The target is a protein from Nitrospirota that contains a pyridoxamine 5'-phosphate oxidase N-terminal domain. Its binding site spans several strands and the helices and loops around them, mixing aromatic and charged side chains.

Target sequence: MFSDYRFNSIWFHELFLRRDIRTSLRIGNVKYISYSGGVKMSDLKARIYEVAKEFQVMNLATITDDGKPWVRYVAGFANEDLEFRFCTSLCSNKVRHMRKNPNVHLSLGAKEIMTTKNWLQVVGTAEVSTSQNERDAMWSDGLKAYFKGPDDPNYAVVIIKPSAIQLGSMSSNSMEVWETGQ

The starting design was a 74-residue helical minibinder: APPPGTLAAITERAMKTGTLAGRLARVAEVLARRKAGEIEEDEGLSEEQREEVERLALLLDWILFEDPSKARPR

Modelled complex:
């Protein structure tokens, strides 16, 4: 009963700030594993996609005009390249923040404590797009409640391109980091 | 039925689940149909279901606009 269960309230901050290429680090009962390159990065990307591919509510952190963090809910999903998309109004605070400073963070996947298996922390940059191609691709009929159509001038799509994604796993007591482009 | 892997298919799948996002997607369609005059505001809903629609609509307002007063004109 005691060997496979643990919470570690301090490990999130320390794991995120560490840069190890091929190391295994244990903080309490949580094992931190960082991957770079090779076949393990392929497998990790696929496992991240399994969490990110479903339409879901996520927490988006932006940097305010005076340099402070601000977090809100957004609803969206990622494609197979792990680029996240969600719809929003151009009038929203998050659009103003992201246009001045595109550095953002997403947190997603946590549910009830007994049913949560995996969760993600996404470091990336945001693009606010009003291109018709992006708006058509993200359009659904429910958006008619808020926008006249996919060409409504207030309708925008945000694309978040990751630089790093951390995968947490309750079943393995591990944290794994996927990094883009390298 | 929309093709697999498309946004339409992903959204439809979400609406069939009990997840918060699926419930938000379903309520967005209800609100869109009300706006279009295709259904009445309280058509066939219990009191509990009406309260759920109102709560999720407010959350949608916040998600899309971050200001409910700007989200849906009356």
């Amino acid at each position: 009963m005691f060997s496979d269960y643990r919470f570690n309230s301090i490990w999130f901050h320390e794991l995120f700030l560490r840069r190890d290429i091929r190391t295994s680090l244990r903080i309490g009962n949580v094992k931190y594993i960082s991957y770079s390159g090779g076949v393990k990065m392929s497998d990790l990307k696929a496992r991240i996609y399994e969490v990110a591919k479903e339409f879901q509510v996520m927490n988006l952190a932006t940097i305010t005009d005076d340099g402070k963090p601000w977090v809100r809910y957004v609803a969206g999903f990622a494609n197979e390249d792990l680029e996240f998309r969600f719809c929003t109004s151009l009038c929203s605070n998050k659009v103003r923040h992201m246009r001045k400073n595109p550095n953002v963070h997403l947190s997603l996947g946590a549910k009830e404590i007994m049913t949560t298996k995996n969760w993600l922390q996404v470091v990336g940059t945001a693009e606010v797009s009003t291109s018709q191609n992006e708006r058509d691709a993200m359009w659904s009929d429910g958006l008619k409640a808020y926008f006249k159509g996919p060409d409504d001038p207030n309708y925008a799509v945000v694309i978040i391109k990751p630089s790093a994604i951390q995968l947490g796993s309750m079943s393995s007591n591990s944290m794994e980091v996927w990094e883009t482009g390298q | 039925a929309p093709p697999p892997g498309t946004l339409a298919a992903i959204t439809e799948r979400a609406m069939k689940t009990g997840t918060l996002a699926g419930r938000l997607a379903r309520v967005a369609e209800v609100l869109a149909r009300r706006k279009a005059g295709e259904i009445e505001e309280d058509e066939g809903l219990s009191e509990e279901q009406r309260e759920e629609v109102e709560r999720l609509a407010l959350l949608l307002d916040w998600i899309l606009f971050e200001d409910p007063s700007k989200a849906r004109p009356r």

All structures and outcomes here came from computation, and none from experiment. Each variant was built on the best design so far, called the parent, and compared with it.

The first variant combined Ile10 to His, Glu66 to Asp and Arg72 to Pro, and was predicted to be a stronger binder than the start. In helix 1, where Ile10 had made no steady contact, His10 hydrogen-bonded to the backbone of target Lys53 and rested against Phe77. In the loop after helix 3, Asp66 kept the salt bridges to target Arg72 and Lys94, and Pro72 still lay against target Tyr146. No single swap can take the credit, and all three were carried forward.

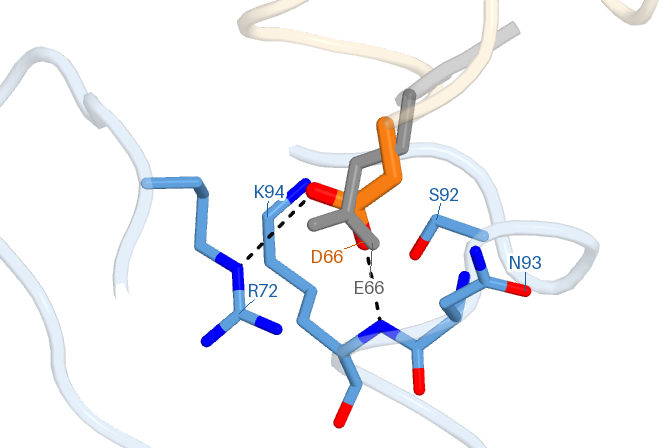
Glu66 to Asp, with the old side chain in gray, the new in orange, and target Arg72, Ser92, Asn93 and Lys94 in blue. Each close-up shows one of several predicted models, with close polar atoms joined by dashes; some don't hold up in repeat predictions, and the text doesn't count them.

Asp66 to Leu was flagged for a large loss of predicted affinity. The aspartate had paired with target Arg72 and Lys94 and hydrogen-bonded to the backbone of Asn93 and Lys94, whereas leucine found no lasting contact. Binder Asp67 took over a salt bridge to Arg72, but this polar, positive patch seems to need the carboxylate at position 66.

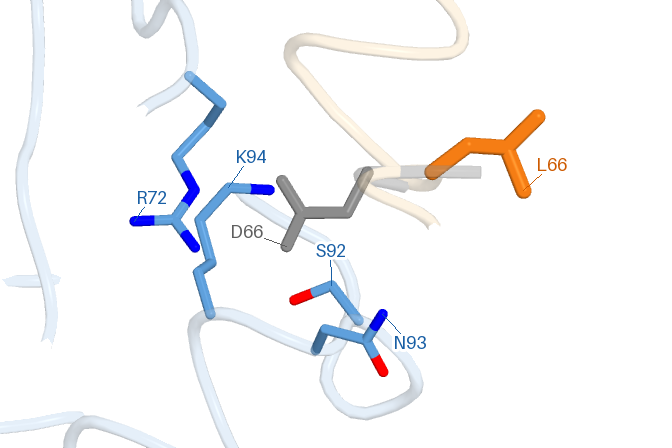
Asp66 to Leu beside target Arg72, Ser92, Asn93 and Lys94.

Together, Phe65 to Ile, Lys70 to Glu and Ala71 to Arg made the modelled binder less sticky. At the end of helix 3, Phe65 had touched target Ser89, Cys91 and Tyr146, while isoleucine reached only Tyr146. In the loop, Glu70 lost lysine's hydrogen bonds to target Cys91 and Asn93, and Arg71 made no steady contact. Either loss could be responsible.

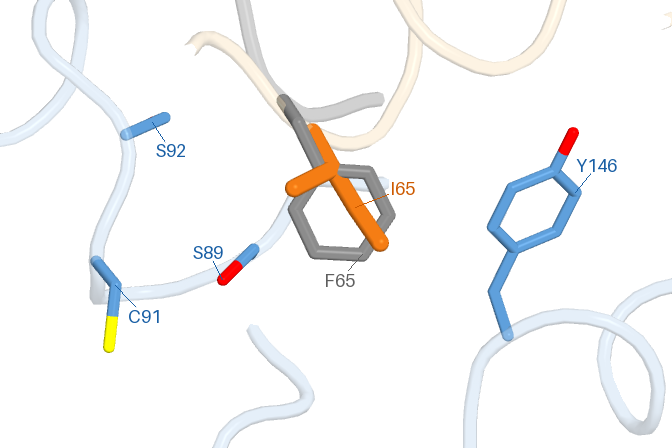
Phe65 to Ile beside target Ser89, Cys91, Ser92 and Tyr146.

Phe65 to Asn was evaluated alone, and the computed call was strongly unfavorable. The small polar side chain only grazed the target surface around Ser89 and Tyr146, which suggests that the ring's broad, flat face mattered.

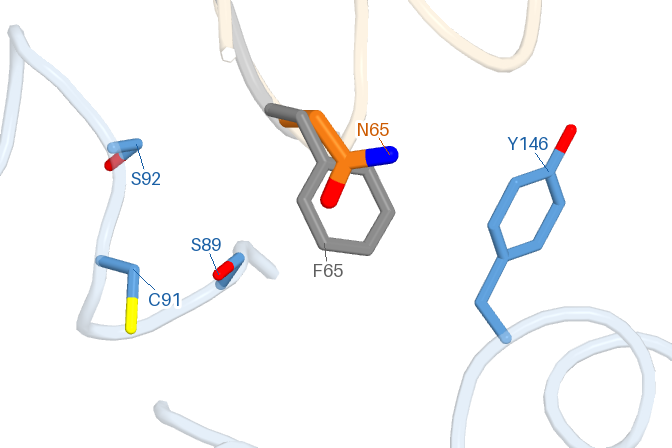
Phe65 to Asn beside target Ser89, Cys91, Ser92 and Tyr146.

Following Leu20 to Phe, Ala32 to Trp and Ala71 to Glu, the design was expected to bind far less tightly. In helix 2, Phe20 stayed on target Val57, and Trp32 added Asp141 to alanine's contacts. Glu71 hardly reached the target. Elsewhere, binder Asp61 and Asp66 lost hydrogen bonds to target Tyr146 and Asn93, so the added bulk may have shifted the binder.

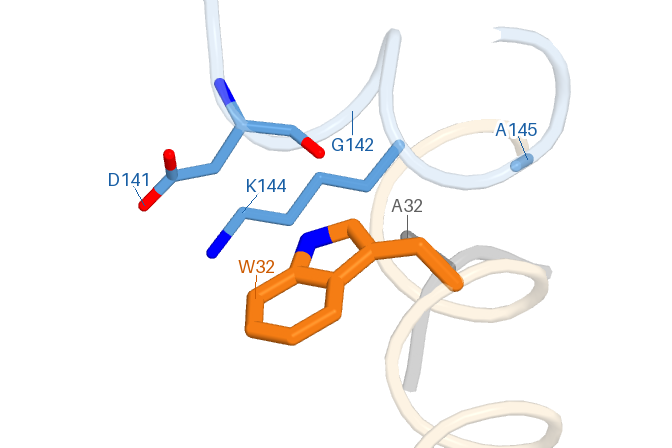
Ala32 to Trp beside target Asp141, Gly142, Lys144 and Ala145.

The next swaps were Leu60 to Phe, Phe65 to Leu and Pro72 to His, and the predicted hold was much looser. All three positions still touched target Tyr146, and His72 added a hydrogen bond to the backbone of target Ala145. Leu65, however, gave up target Ser89 and Cys91, making the missing ring a plausible contributor.

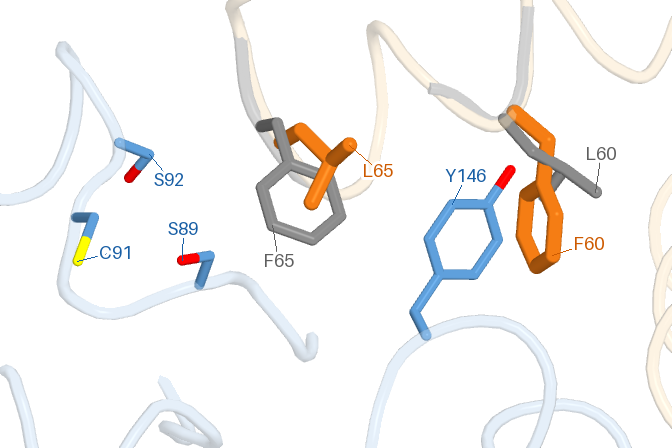
Phe65 to Leu and Leu60 to Phe, with target Ser89, Cys91, Ser92 and Tyr146.

Set against the parent, the variant with Leu7 to Gln, Leu64 to Met and Phe65 to Asn was computed to be a far weaker binder. In helix 1, Gln7 lost leucine's contacts with target Phe55 and Ser140, while Met64 in helix 3 gained target Cys87 and Phe147. Asn65 had been very costly alone, so the other swaps are hard to judge.

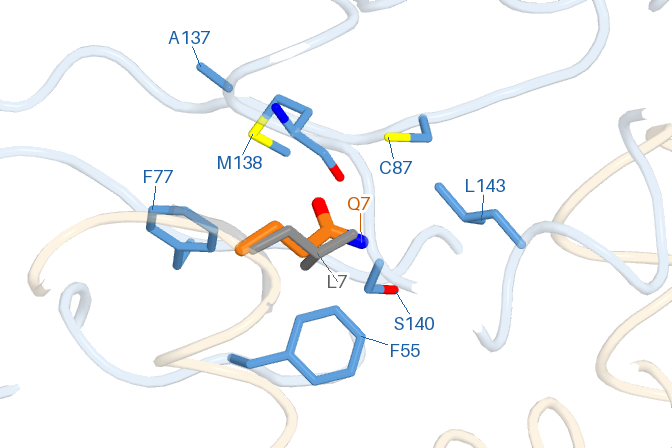
Leu7 to Gln, with target residues including Phe55, Phe77, Ala137, Met138 and Ser140.

Pro72 to Ile pointed to a loss of predicted affinity. Proline had leaned on target Tyr146, but isoleucine had no stable partner. Proline's rigid ring may help hold the binder's tail against the target.

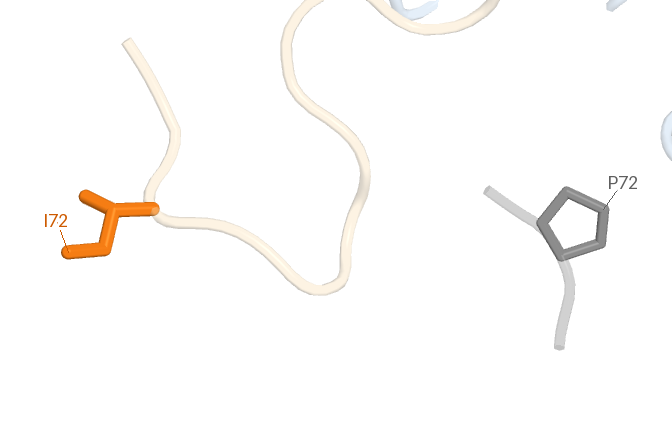
Pro72 to Ile, with the old binder laid onto the new pose and no target residue near enough to draw.

Ala32 to Leu left the binder far less sticky in the model. Alanine had nestled against target Gly142, Lys144 and Ala145, and leucine kept only Lys144. Helix 2 probably runs too close to this target helix for a large side chain here, which also fits the variant containing Trp32.

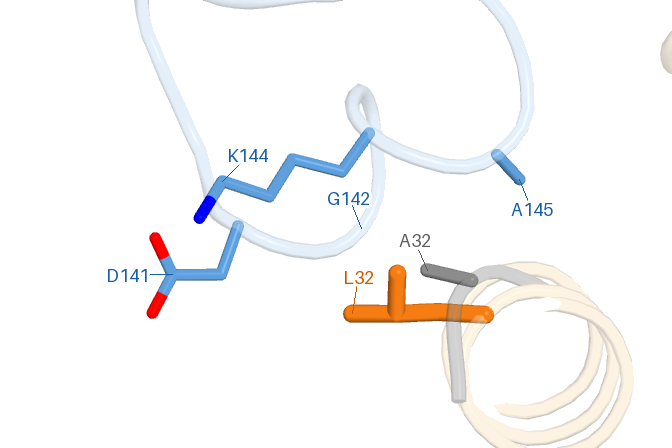
Ala32 to Leu beside target Asp141, Gly142, Lys144 and Ala145.

For Asp66 to Lys, the predicted effect on binding was strongly unfavorable. Aspartate's salt bridges and hydrogen bonds vanished, and the lysine merely brushed target Lys94. As with leucine, the carboxylate was gone, and the positive patch probably repelled the new charge too.

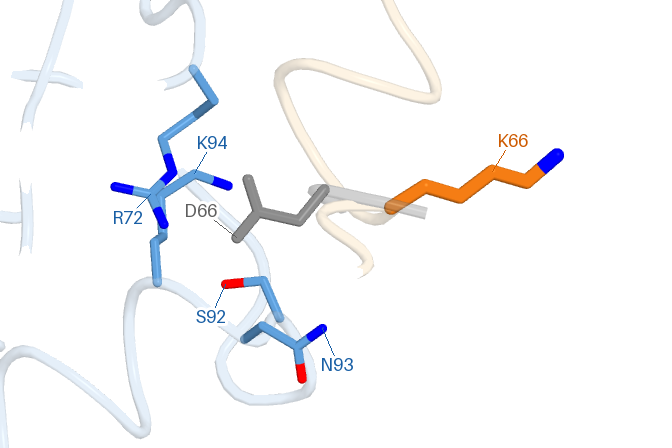
Asp66 to Lys beside target Arg72, Ser92, Asn93 and Lys94.

With Ala28 to Leu, Lys35 to Arg and Phe65 to Tyr, the design was expected to bind about as tightly as the parent. Tyr65 preserved the ring's contacts. In helix 2, Leu28 reached beyond target Gly142 to Leu143 and Tyr146, and Arg35 added a hydrogen bond to the backbone of target Lys144. The extra contacts brought no net benefit, and the parent stayed.

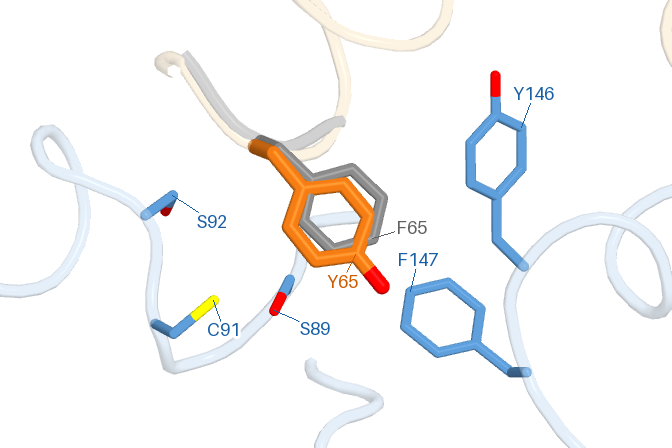
Phe65 to Tyr beside target Ser89, Cys91, Ser92, Tyr146 and Phe147.

Changing Ala21 to Val left the predicted hold about the same. This helix 2 position kept target Phe55 and Gln56 and gained Val57, while binder His10 lost its hydrogen bond to target Lys53. Gains and losses may have cancelled, and the swap was not kept.

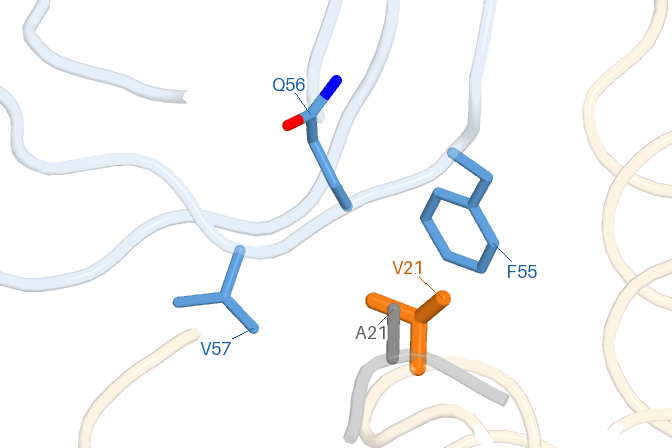
Ala21 to Val beside target Phe55, Gln56 and Val57.

The Leu31 to Ala variant was predicted to be a weaker binder than the parent. Leu31 had only skimmed target Ala145 and Tyr146, and alanine still skimmed Ala145, so direct contacts explain little. The leucine may instead support helix 2 within the binder.

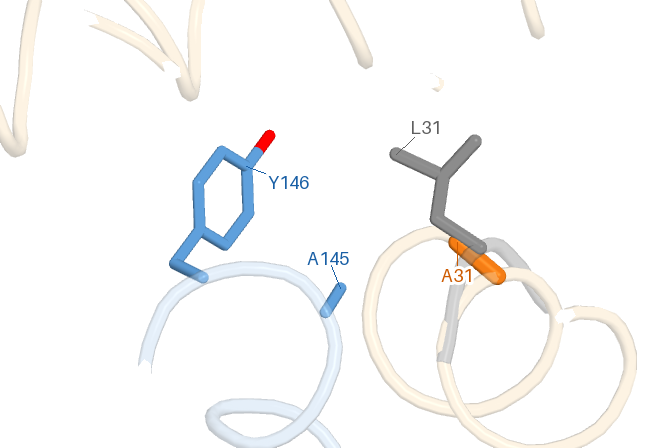
Leu31 to Ala near target Ala145 and Tyr146.

Leu64 to Thr was flagged for lower computed affinity. Threonine retained the backbone hydrogen bonds to target Thr88 and Ser89, stayed against Tyr146 and even added Phe147. The contacts do not explain the drop, though a smaller, more polar residue may suit these aromatic surroundings less well.

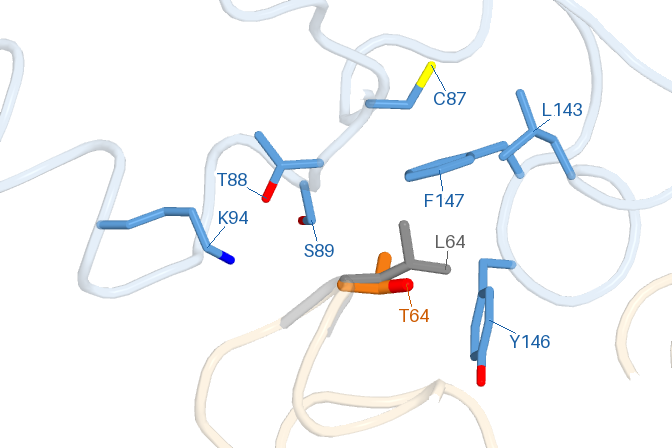
Leu64 to Thr, with target residues including Thr88, Ser89, Tyr146 and Phe147.

Ala14 to Leu rendered the modelled binder less sticky. Alanine had sat against target Phe55, but leucine made no steady contact, and its helix 1 neighbors Leu7, His10 and Thr11 also lost contacts. The larger side chain probably disturbed how that helix lay on the target.

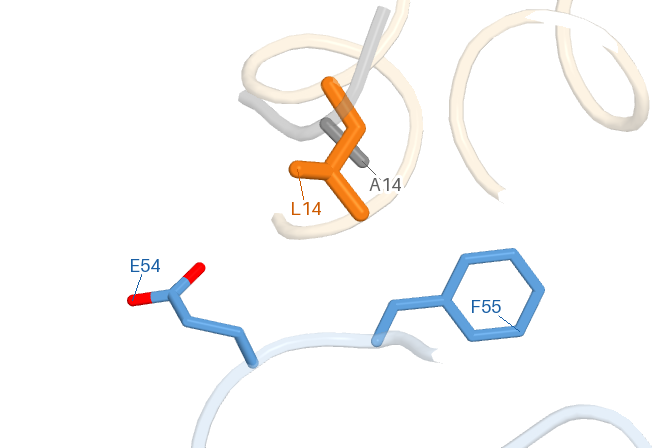
Ala14 to Leu near target Glu54 and Phe55.

Glu29 to Asp was evaluated next, and the computed call was favorable. Both side chains only grazed target Gly142 from helix 2, so direct contact offers no explanation. Elsewhere, binder Leu7 gained target Trp139 and the backbone of binder Ala57 hydrogen-bonded to target Tyr146, perhaps reflecting a subtle repositioning. This variant became the parent.

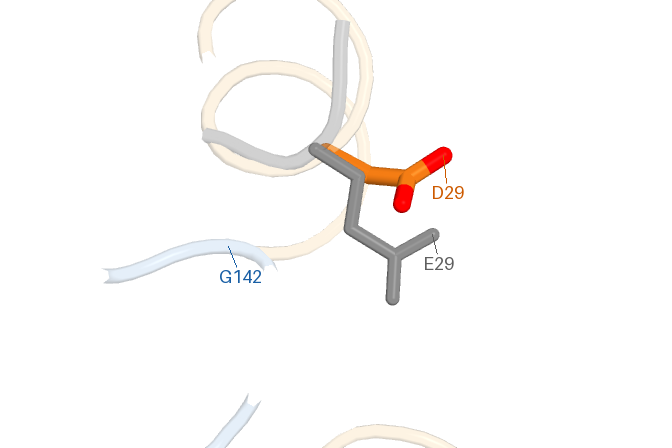
Glu29 to Asp near target Gly142.

Following Ala21 to Leu, the design was expected to bind far less tightly. Leucine kept target Phe55 but lost Gln56, and binder Thr6 and Leu7 lost their links to target Ala137. Since valine was tolerated in the earlier parent, there seems to be room here for only a little extra bulk.

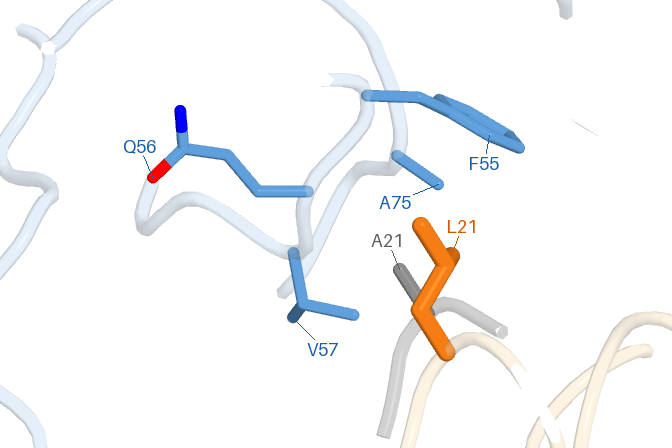
Ala21 to Leu beside target Phe55, Gln56, Val57 and Ala75.

With Arg13 to Asn, Ala21 to Thr and Lys35 to Asp, the predicted hold was much looser. Asn13 in helix 1 lost arginine's salt bridge to target Glu54, and Asp35 lost lysine's hydrogen bond to the backbone of target Ala145. Thr21 kept alanine's contacts. Losing the long, positive side chains is a plausible cause, though no swap was isolated.

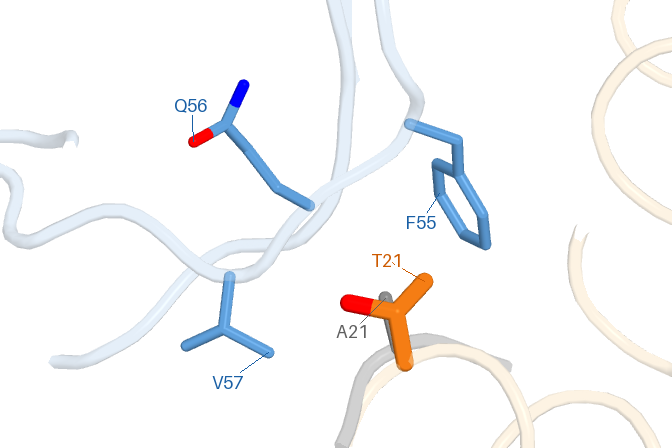
Ala21 to Thr beside target Phe55, Gln56 and Val57.

The best design overall carried Ile10 to His, Glu29 to Asp, Glu66 to Asp and Arg72 to Pro. It was predicted to bind far better than the start, with a confidently modelled interface.

Final sequence: APPPGTLAAHTERAMKTGTLAGRLARVADVLARRKAGEIEEDEGLSEEQREEVERLALLLDWILFDDPSKAPPR

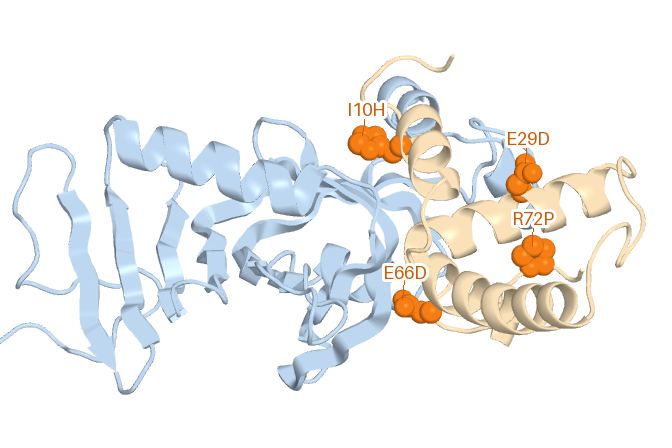
The final complex, with the target in pale blue, the binder in pale orange and the side chains that differ from the start as orange spheres.

Against this target, the predictions favor an acidic residue at binder position 66, facing target Arg72 and Lys94, and an aromatic ring at 65, spanning target Ser89, Cys91 and Tyr146. Phenylalanine served there, and tyrosine appeared tolerated in combination. Around target Tyr146, the binder did better with leucine than threonine at 64, proline than isoleucine at 72, and leucine than alanine at 31. Aspartate was preferred to glutamate at 29 for unclear reasons. Binder Leu7 and His10 against target Phe77, Arg13 opposite target Glu54, and Lys35 at target Ala145 also look useful, although they were changed only in combination.

Where the binder's helices lie close to the target, the predictions favor small side chains: alanine at 14 and alanine or valine at 21, both against target Phe55, and alanine at 32, against target Gly142 and Ala145. They argue against adding bulk at these close approaches, removing the ring at 65, or placing a hydrophobic or positive side chain at 66.